Target, flagellar protein FliT from Clostridium: MNNEMERYKELSKSMLDALEKEDYDEFDSLLYKRQEIIDSFTENNDSDYFEVLYDKYDIKSIDMKMKRLLRKYIENTKTEIKEYKLKMQSNESYISVKKENINIFSKRV

Starting minibinder: MSEEEIEDYLNYLEESFSEEQREKAKDAIEAIKKDYEEWKRLRKEGASPEEVERLLTRPILAYVLKALILGFKAMAEEN

Backbone model:
């Protein structure tokens, strides 16, 4: 139980790091591993105990940072889509803008 | 995260991309919808907002971002 929550916290830290590096494949892999720990607590009818340990290990602060980054990245991408559409509507330099915006995703790899 | 926020993301994806562009992001969009149905099921069955937030908000946000990136890439490649 304590070793599981230490692993849960380390997975959460690794997920935040992967997200900051924009390594979404690693992020998805770590998410599945973290979910297995939650499933173990649920299977053992220890969900209330998980909530106590979640608070004790201060996991919420890590999760909130990840949520904030995801929302930030979503808003940045929405802004880029809007700007691209406006330039396509005006038919100015849309090929150049298209290549720059695709490179944002390439930087994440 | 609220039902309104999730529905706003789904509506944005529907309105911002053509059907062909959404096809390129289909797996991510389907993942959002699947997790949203699970979100609604858990809340209906009495799960607390905190429990659902812990389980589903980050996966949903991640799939939203992935769908946006893939849809945008498809849009840019068409021109």
């Amino acid at each position: 139980m304590n070793n599981e929550m230490e692993r849960y916290k380390e997975l959460s830290k690794s997920m935040l790091d992967a997200l900051e590096k924009e390594d979404y494949d690693e992020f998805d892999s770590l998410l599945y591993k973290r979910q297995e720990i939650i499933d173990s607590f649920t299977e053992n009818n220890d969900s209330d105990y998980f909530e106590v340990l979640y608070d004790k290990y201060d996991i919420k602060s890590i999760d909130m940072k990840m949520k904030r980054l995801l929302r930030k990245y979503i808003e940045n991408t929405k802004t880029e889509i809007k700007e691209y559409k406006l330039k396509m509507q005006s038919n100015e330099s849309y090929i150049s803008v298209k290549k720059e915006n695709i490179n944002i995703f390439s930087k994440r790899v | 995260m609220s039902e309104e926020e999730i529905e706003d993301y789904l509506n944005y994806l529907e309105e911002s991309f053509s059907e062909e562009q959404r096809e390129k992001a289909k797996d991510a969009i389907e993942a959002i919808k699947k997790d949203y149905e699970e979100w609604k099921r858990l809340r209906k069955e009495g799960a607390s907002p905190e429990e659902v937030e812990r389980l589903l908000t980050r996966p949903i946000l991640a799939y939203v971002l992935k769908a946006l990136i893939l849809g945008f890439k498809a849009m840019a490649e068409e021109n």

All structures and effects on binding described here were computed, not measured.

## Candidate 1: position 77

With binder glutamate 77 changed to tryptophan, predicted affinity fell sharply. Glu77, in helix 3, had made no stable contact with the target, and the variant could not be placed reliably. The contacts therefore did not explain the loss.

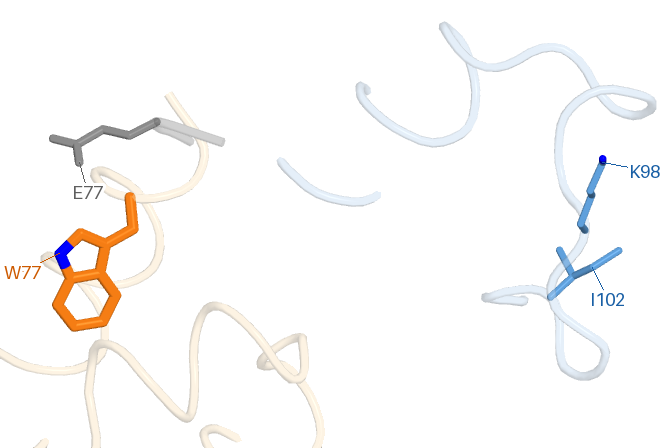
Glutamate 77 to tryptophan, with the old side chain in gray, the new one in orange and target Lys98 and Ile102 in blue. These views use one predicted model apiece and draw its polar contacts as dashes; the text goes by what most predictions agree on, which may be fewer bonds.

## Candidate 2: positions 72, 76 and 77

In essence, changing phenylalanine 72 to glycine, alanine 76 to isoleucine and glutamate 77 to tryptophan greatly reduced predicted binding. No reliable complex emerged. Glycine removed a ring that had rested on target Glu80, Ile81 and Tyr84, but Trp77 had been damaging alone, leaving the other effects unresolved.

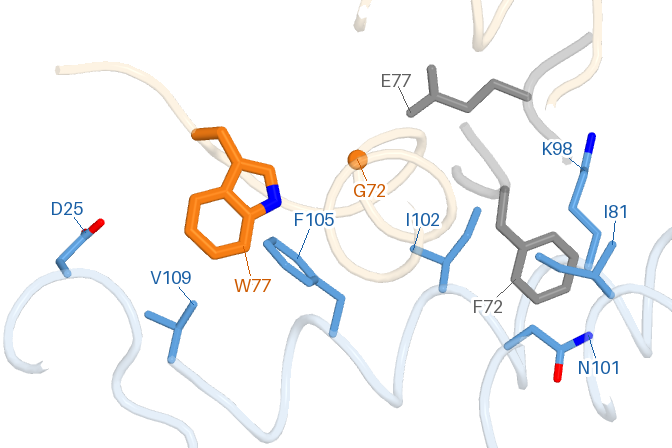
Phenylalanine 72 to glycine and glutamate 77 to tryptophan, overlaid on the parent's pose near target Ile81, Lys98 and Ile102.

## Candidate 3: position 9

The predicted effect of changing tyrosine 9 to phenylalanine was much weaker binding. Tyr9, in helix 1, had lain against target Ile74, whereas the variant's placement was uncertain. Only a hydroxyl was removed, and the contacts did not reveal why it mattered.

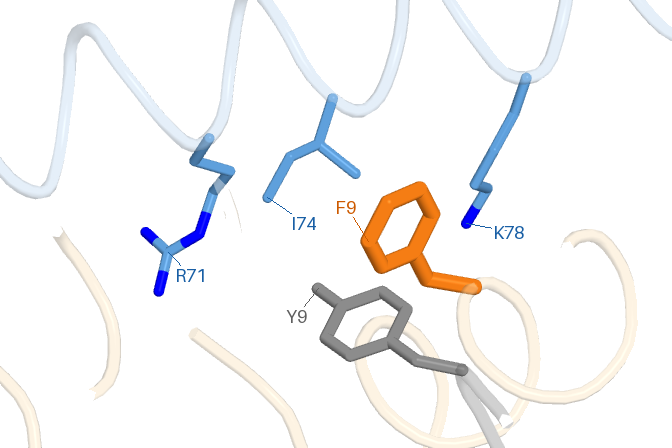
Tyrosine 9 to phenylalanine, with target Arg71, Ile74 and Lys78.

## Candidate 4: position 68

Introduced into the binder, the change of leucine 68 to tryptophan severely compromised computed affinity. This helix 3 position kept target Ile74 and Lys78 but lost Thr77. The large indole probably fitted poorly, a cost not offset by new contacts from binder Lys66 and Ile69 to target Asp28 and Tyr24, respectively.

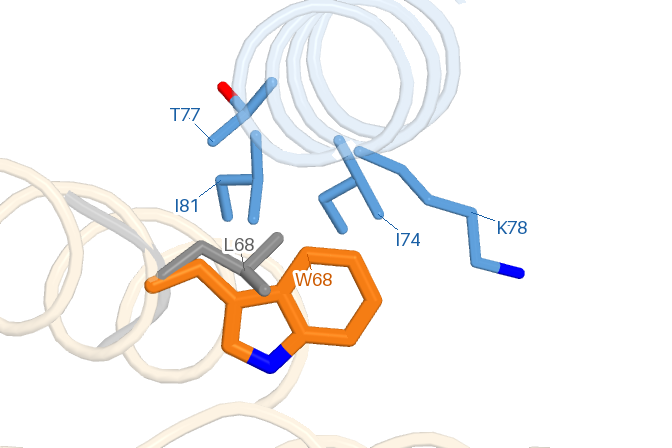
Leucine 68 to tryptophan, with target Ile74, Thr77, Lys78 and Ile81.

## Candidate 5: positions 55 and 77

Changing leucine 55 to asparagine and glutamate 77 to tryptophan greatly lowered modelled affinity. Leu55, in helix 3, had made a nonpolar contact with target Ile38, for which an amide seemed ill suited. However, the variant had no dependable binding mode, and Trp77 alone could have accounted for the result.

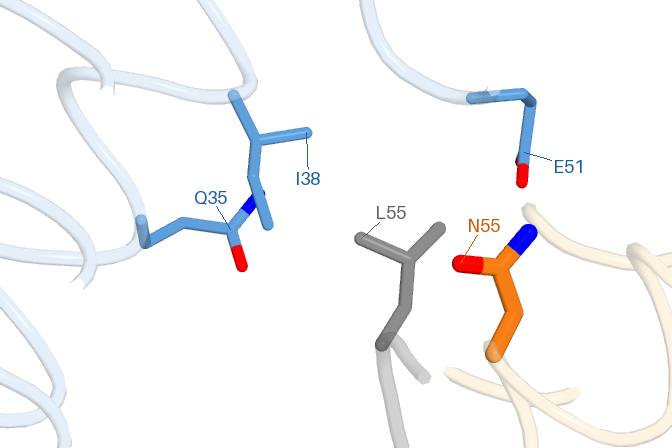
Leucine 55 to asparagine, overlaid on the parent's pose near target Gln35, Ile38 and Glu51.

## Candidate 6: position 17

When phenylalanine 17 to aspartate was assessed, the binder fell far below the parent in predicted binding. This loop position lost its contact with target Ile81, the binder shifted, and the backbone hydrogen bond between binder Ser16 and target Lys85 disappeared. The ring probably anchored the loop on a nonpolar surface unsuited to a carboxylate.

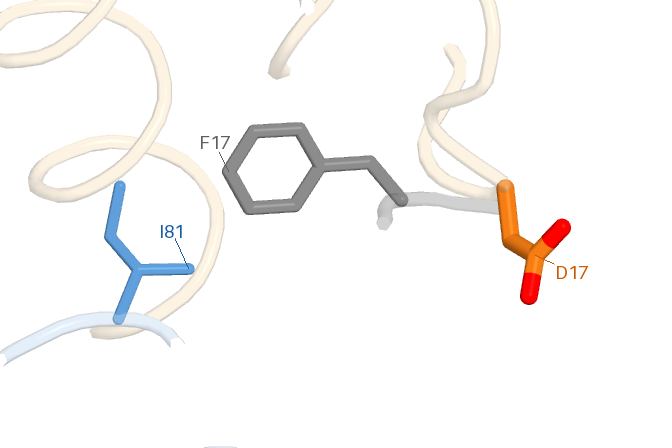
Phenylalanine 17 to aspartate, with target Ile81.

## Candidate 7: position 51

With binder glutamate 51 changed to lysine, predicted affinity rose. The original helix 3 residue had grazed the target's own Glu51, and lysine lightly touched both that residue and target Ser47, plausibly turning repulsion into attraction. Binder Arg54 added packing against target Glu51, binder Lys66 formed a salt bridge with target Asp28, and binder Ile69 met target Tyr24. This candidate became the parent.

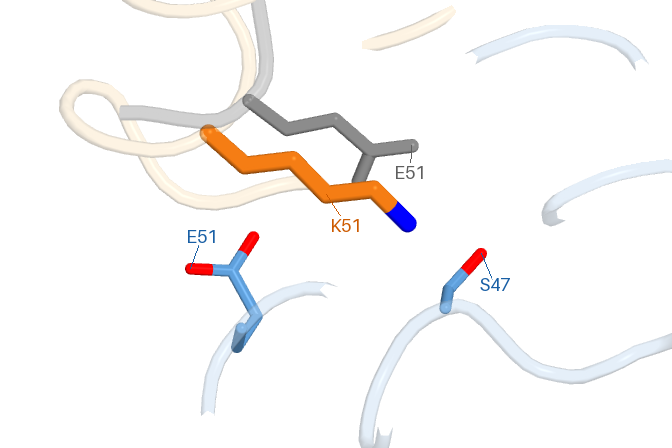
Binder glutamate 51 to lysine, with target Ser47 and Glu51.

## Candidate 8: position 75

Changing methionine 75 to tryptophan amounted to a large reduction in computed binding. Near the end of helix 3, methionine had spanned target Tyr84 and Lys85, whereas tryptophan retained only Tyr84. Binder Asn79 also lost its hydrogen bond to that tyrosine. A flexible side chain apparently followed this surface better than a rigid ring.

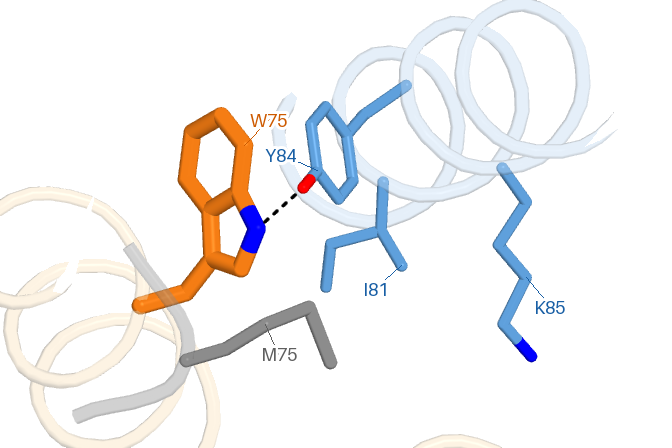
Methionine 75 to tryptophan, with target Ile81, Tyr84 and Lys85.

## Candidate 9: position 69

The expected effect of changing isoleucine 69 to tryptophan was weaker binding. This helix 3 position gave up target Tyr24, instead contacting target Thr77 and Ile102 and hydrogen bonding to the threonine. The new interactions apparently did not repay the cost of accommodating so bulky a group.

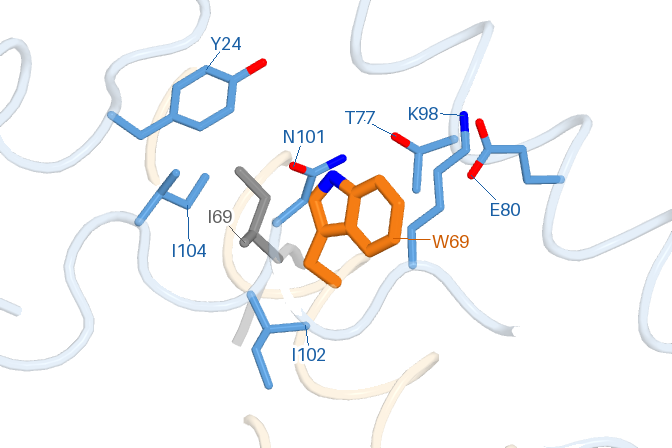
Isoleucine 69 to tryptophan, with target residues including Tyr24, Thr77 and Ile102.

## Candidate 10: positions 16 and 75

Introduced together, serine 16 to alanine and methionine 75 to glutamate gave a much poorer predicted affinity. Ala16, in helix 1, preserved the backbone hydrogen bond to target Lys85. Glu75 kept target Tyr84 but lost Lys85 despite their opposite charges, and binder Arg58 left target Met66. Lost nonpolar packing at position 75 was a plausible cause, although neither change was tested alone.

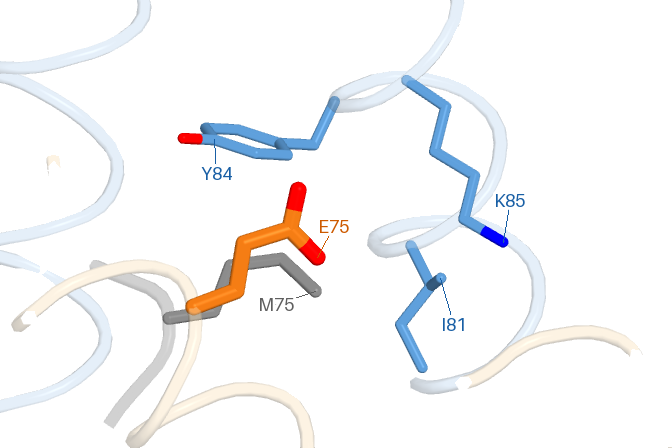
Methionine 75 to glutamate, with target Ile81, Tyr84 and Lys85.

## Candidate 11: positions 15 and 63

Changing glutamate 15 to aspartate and tyrosine 63 to asparagine raised modelled affinity. Glu15 in helix 1 and Tyr63 in helix 3 had only brushed target Lys85 and Asp28, respectively, and neither replacement made a lasting contact. Binder Arg58 gained a hydrogen bond to the backbone of target Asp63. Shorter side chains at the rim may have let the binder settle better, but their contributions could not be separated. Both were carried forward.

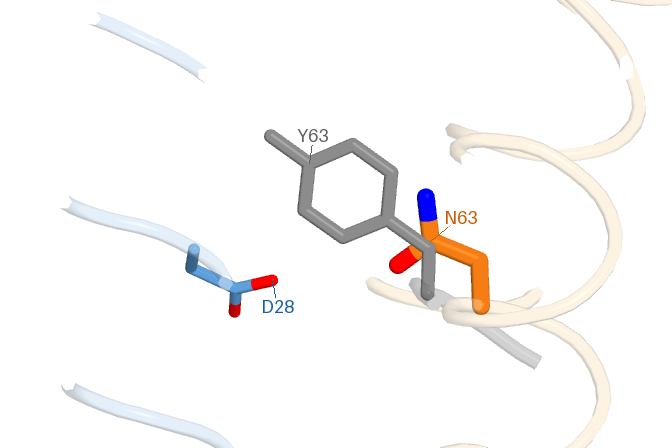
Tyrosine 63 to asparagine, with target Asp28.

## Candidate 12: position 72

When phenylalanine 72 to arginine was assessed, the binder was predicted to perform like the parent. Arginine kept target Ile81 but lost Glu80 and Tyr84, while binder Met75 also reached Ile81. That contact and arginine's aliphatic stem may have compensated for the missing ring. Phe72 was retained.

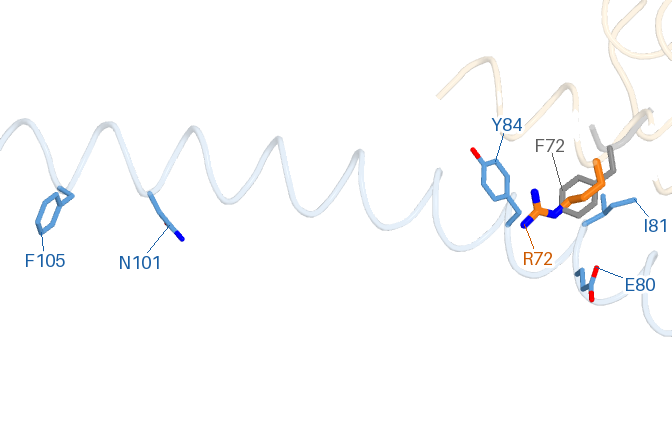
Phenylalanine 72 to arginine, with target residues including Glu80, Ile81 and Tyr84.

## Candidate 13: positions 54, 58 and 76

Under the changes arginine 54 to glutamine, arginine 58 to valine and alanine 76 to lysine, computed affinity went up. All lay in helix 3. Gln54 kept target Tyr54 but gave up Phe50 and the salt bridge to target Glu51. Arg58 had paired with target Asp63 while lying near the positively charged target Arg34, whereas valine simply nestled against target Asp63 and Lys67. Lys76, like alanine, touched target Tyr84.

Binder Lys51 gained a hydrogen bond to target Ser47 and a salt bridge to target Asp48, although binder Pro59 left target Leu31. Relief of charge repulsion and the new polar contacts may have outweighed the losses, but no single change could be credited. All three entered the parent.

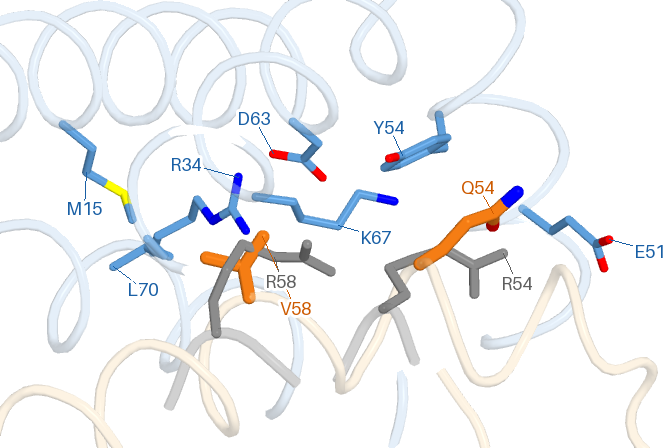
Arginine 58 to valine and arginine 54 to glutamine, with target residues including Arg34, Tyr54, Asp63 and Lys67.

## Candidate 14: positions 68 and 76

Changing leucine 68 to phenylalanine and lysine 76 to asparagine essentially left predicted binding as it was. Phe68 preserved the contacts with target Ile74, Thr77 and Lys78, and Asn76 still met target Tyr84. A single ring apparently fitted where tryptophan, in an earlier parent, had not. Neither change was kept.

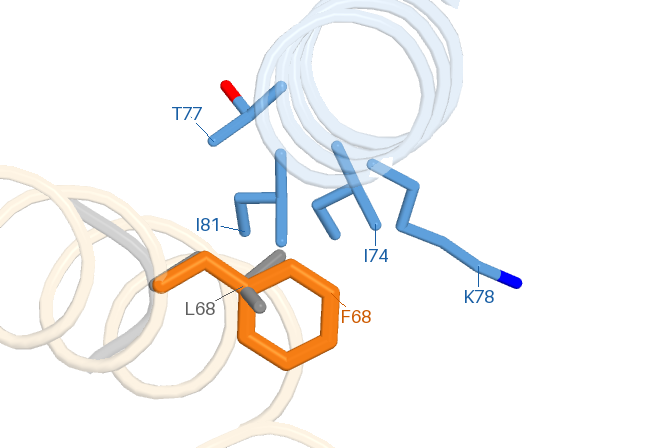
Leucine 68 to phenylalanine, with target Ile74, Thr77, Lys78 and Ile81.

## Candidate 15: positions 62 and 68

The expected effect of changing alanine 62 to isoleucine and leucine 68 to tyrosine was binding of about the same strength. Ile62 extended beyond target Phe27 to Tyr24 and Leu70, while binder Lys51 lost target Ser47 and Asp48, so gains and losses may have cancelled. Tyr68 lost target Thr77, as tryptophan had, suggesting that this contact alone did not explain tryptophan's penalty. The parent was unchanged.

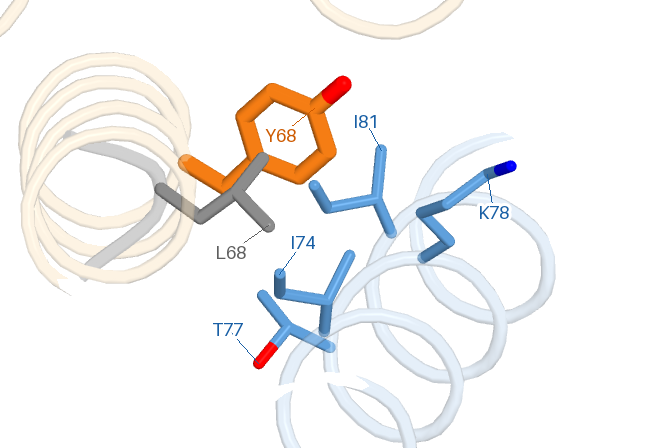
Leucine 68 to tyrosine, with target Ile74, Thr77, Lys78 and Ile81.

## Candidate 16: positions 65 and 69

Introduced into helix 3, leucine 65 to alanine and isoleucine 69 to lysine roughly conserved modelled affinity. Ala65 kept target Tyr24 but lost Tyr73 and Ile74, and Lys69 exchanged target Tyr24 for a salt bridge with target Glu22. Binder Lys51 switched from target Ser47 and Asp48 to target Glu51, which also hydrogen bonded to binder Gln54. Polar gains may have balanced the lost packing. Neither change was adopted.

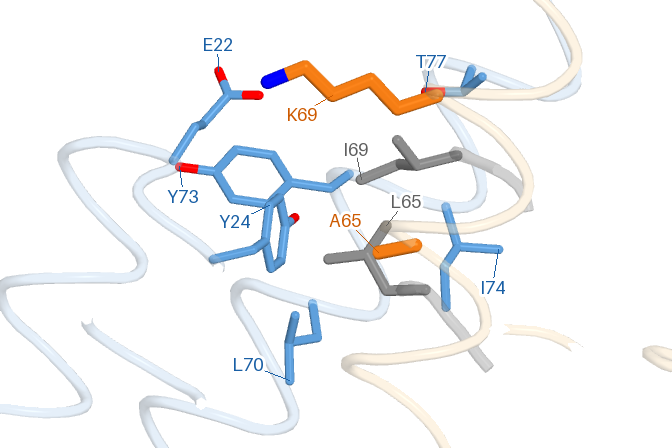
Leucine 65 to alanine and isoleucine 69 to lysine, with target residues including Glu22, Tyr24, Tyr73 and Ile74.

## Candidate 17: positions 61 and 65

Changing leucine 61 to tryptophan and leucine 65 to serine lowered predicted affinity. Trp61 retained target Leu70, Arg71 and Ile74 but lost Lys67, whose salt bridge with binder Glu53 also broke. Ser65 hydrogen bonded to target Tyr24 but no longer reached Tyr73. Added bulk, added polarity or both may have disturbed this largely nonpolar patch, and the parent was retained.

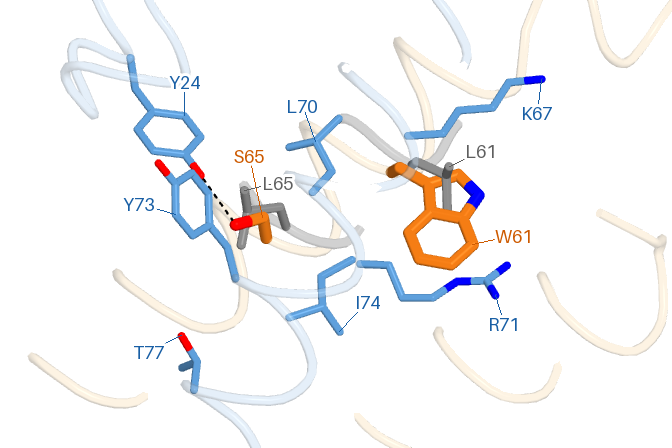
Leucine 65 to serine and leucine 61 to tryptophan, with target residues including Tyr24, Lys67, Tyr73 and Ile74.

## Final design and target preferences

Candidate 13 was the best overall, with far stronger predicted binding than the start. It carried Asp15, Lys51, Gln54, Val58, Asn63 and Lys76.

Final sequence: MSEEEIEDYLNYLEDSFSEEQREKAKDAIEAIKKDYEEWKRLRKEGASPEKVEQLLTVPILANVLKALILGFKAMKEEN

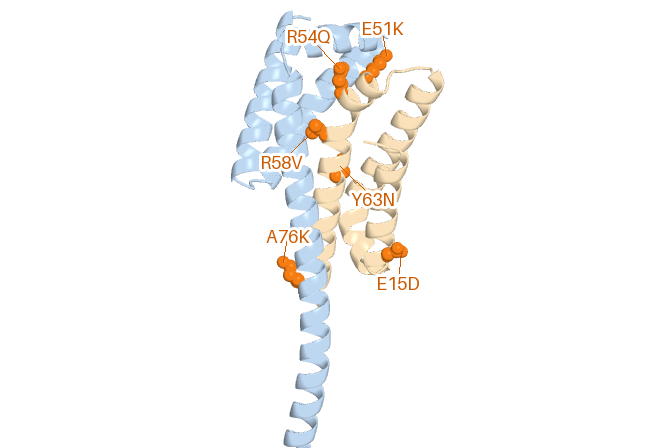
The final complex, with the target in pale blue, the binder in pale orange and side chains differing from the start as orange spheres.

The predictions favored a largely nonpolar face on binder helix 3. Leu61, Val64, Leu65 and Leu68 gathered around target Ile74, while binder Leu55, Ala62 and Ile69 met target Ile38, Phe27 and Tyr24, respectively. Binder Phe72 and the flexible Met75 covered the region of target Ile81, Tyr84 and Lys85. Outside that helix, the predictions favored keeping Tyr9 against target Ile74 and the hydrophobic Phe17 against target Ile81.

They also favored a positive charge at binder position 51, near target Asp48 and Glu51, and, as parts of combined changes, smaller side chains at 15 and 63 and uncharged ones at 54 and 58. Arginine was tolerated at 72, as were, alongside other changes, a single aromatic ring at 68 and alanine at 65 paired with lysine at 69. The predictions argued against tryptophan at 68, 69, 75 or 77, phenylalanine at 9 and aspartate at 17 and, less certainly because they were never isolated, glutamate at 75 and tryptophan at 61.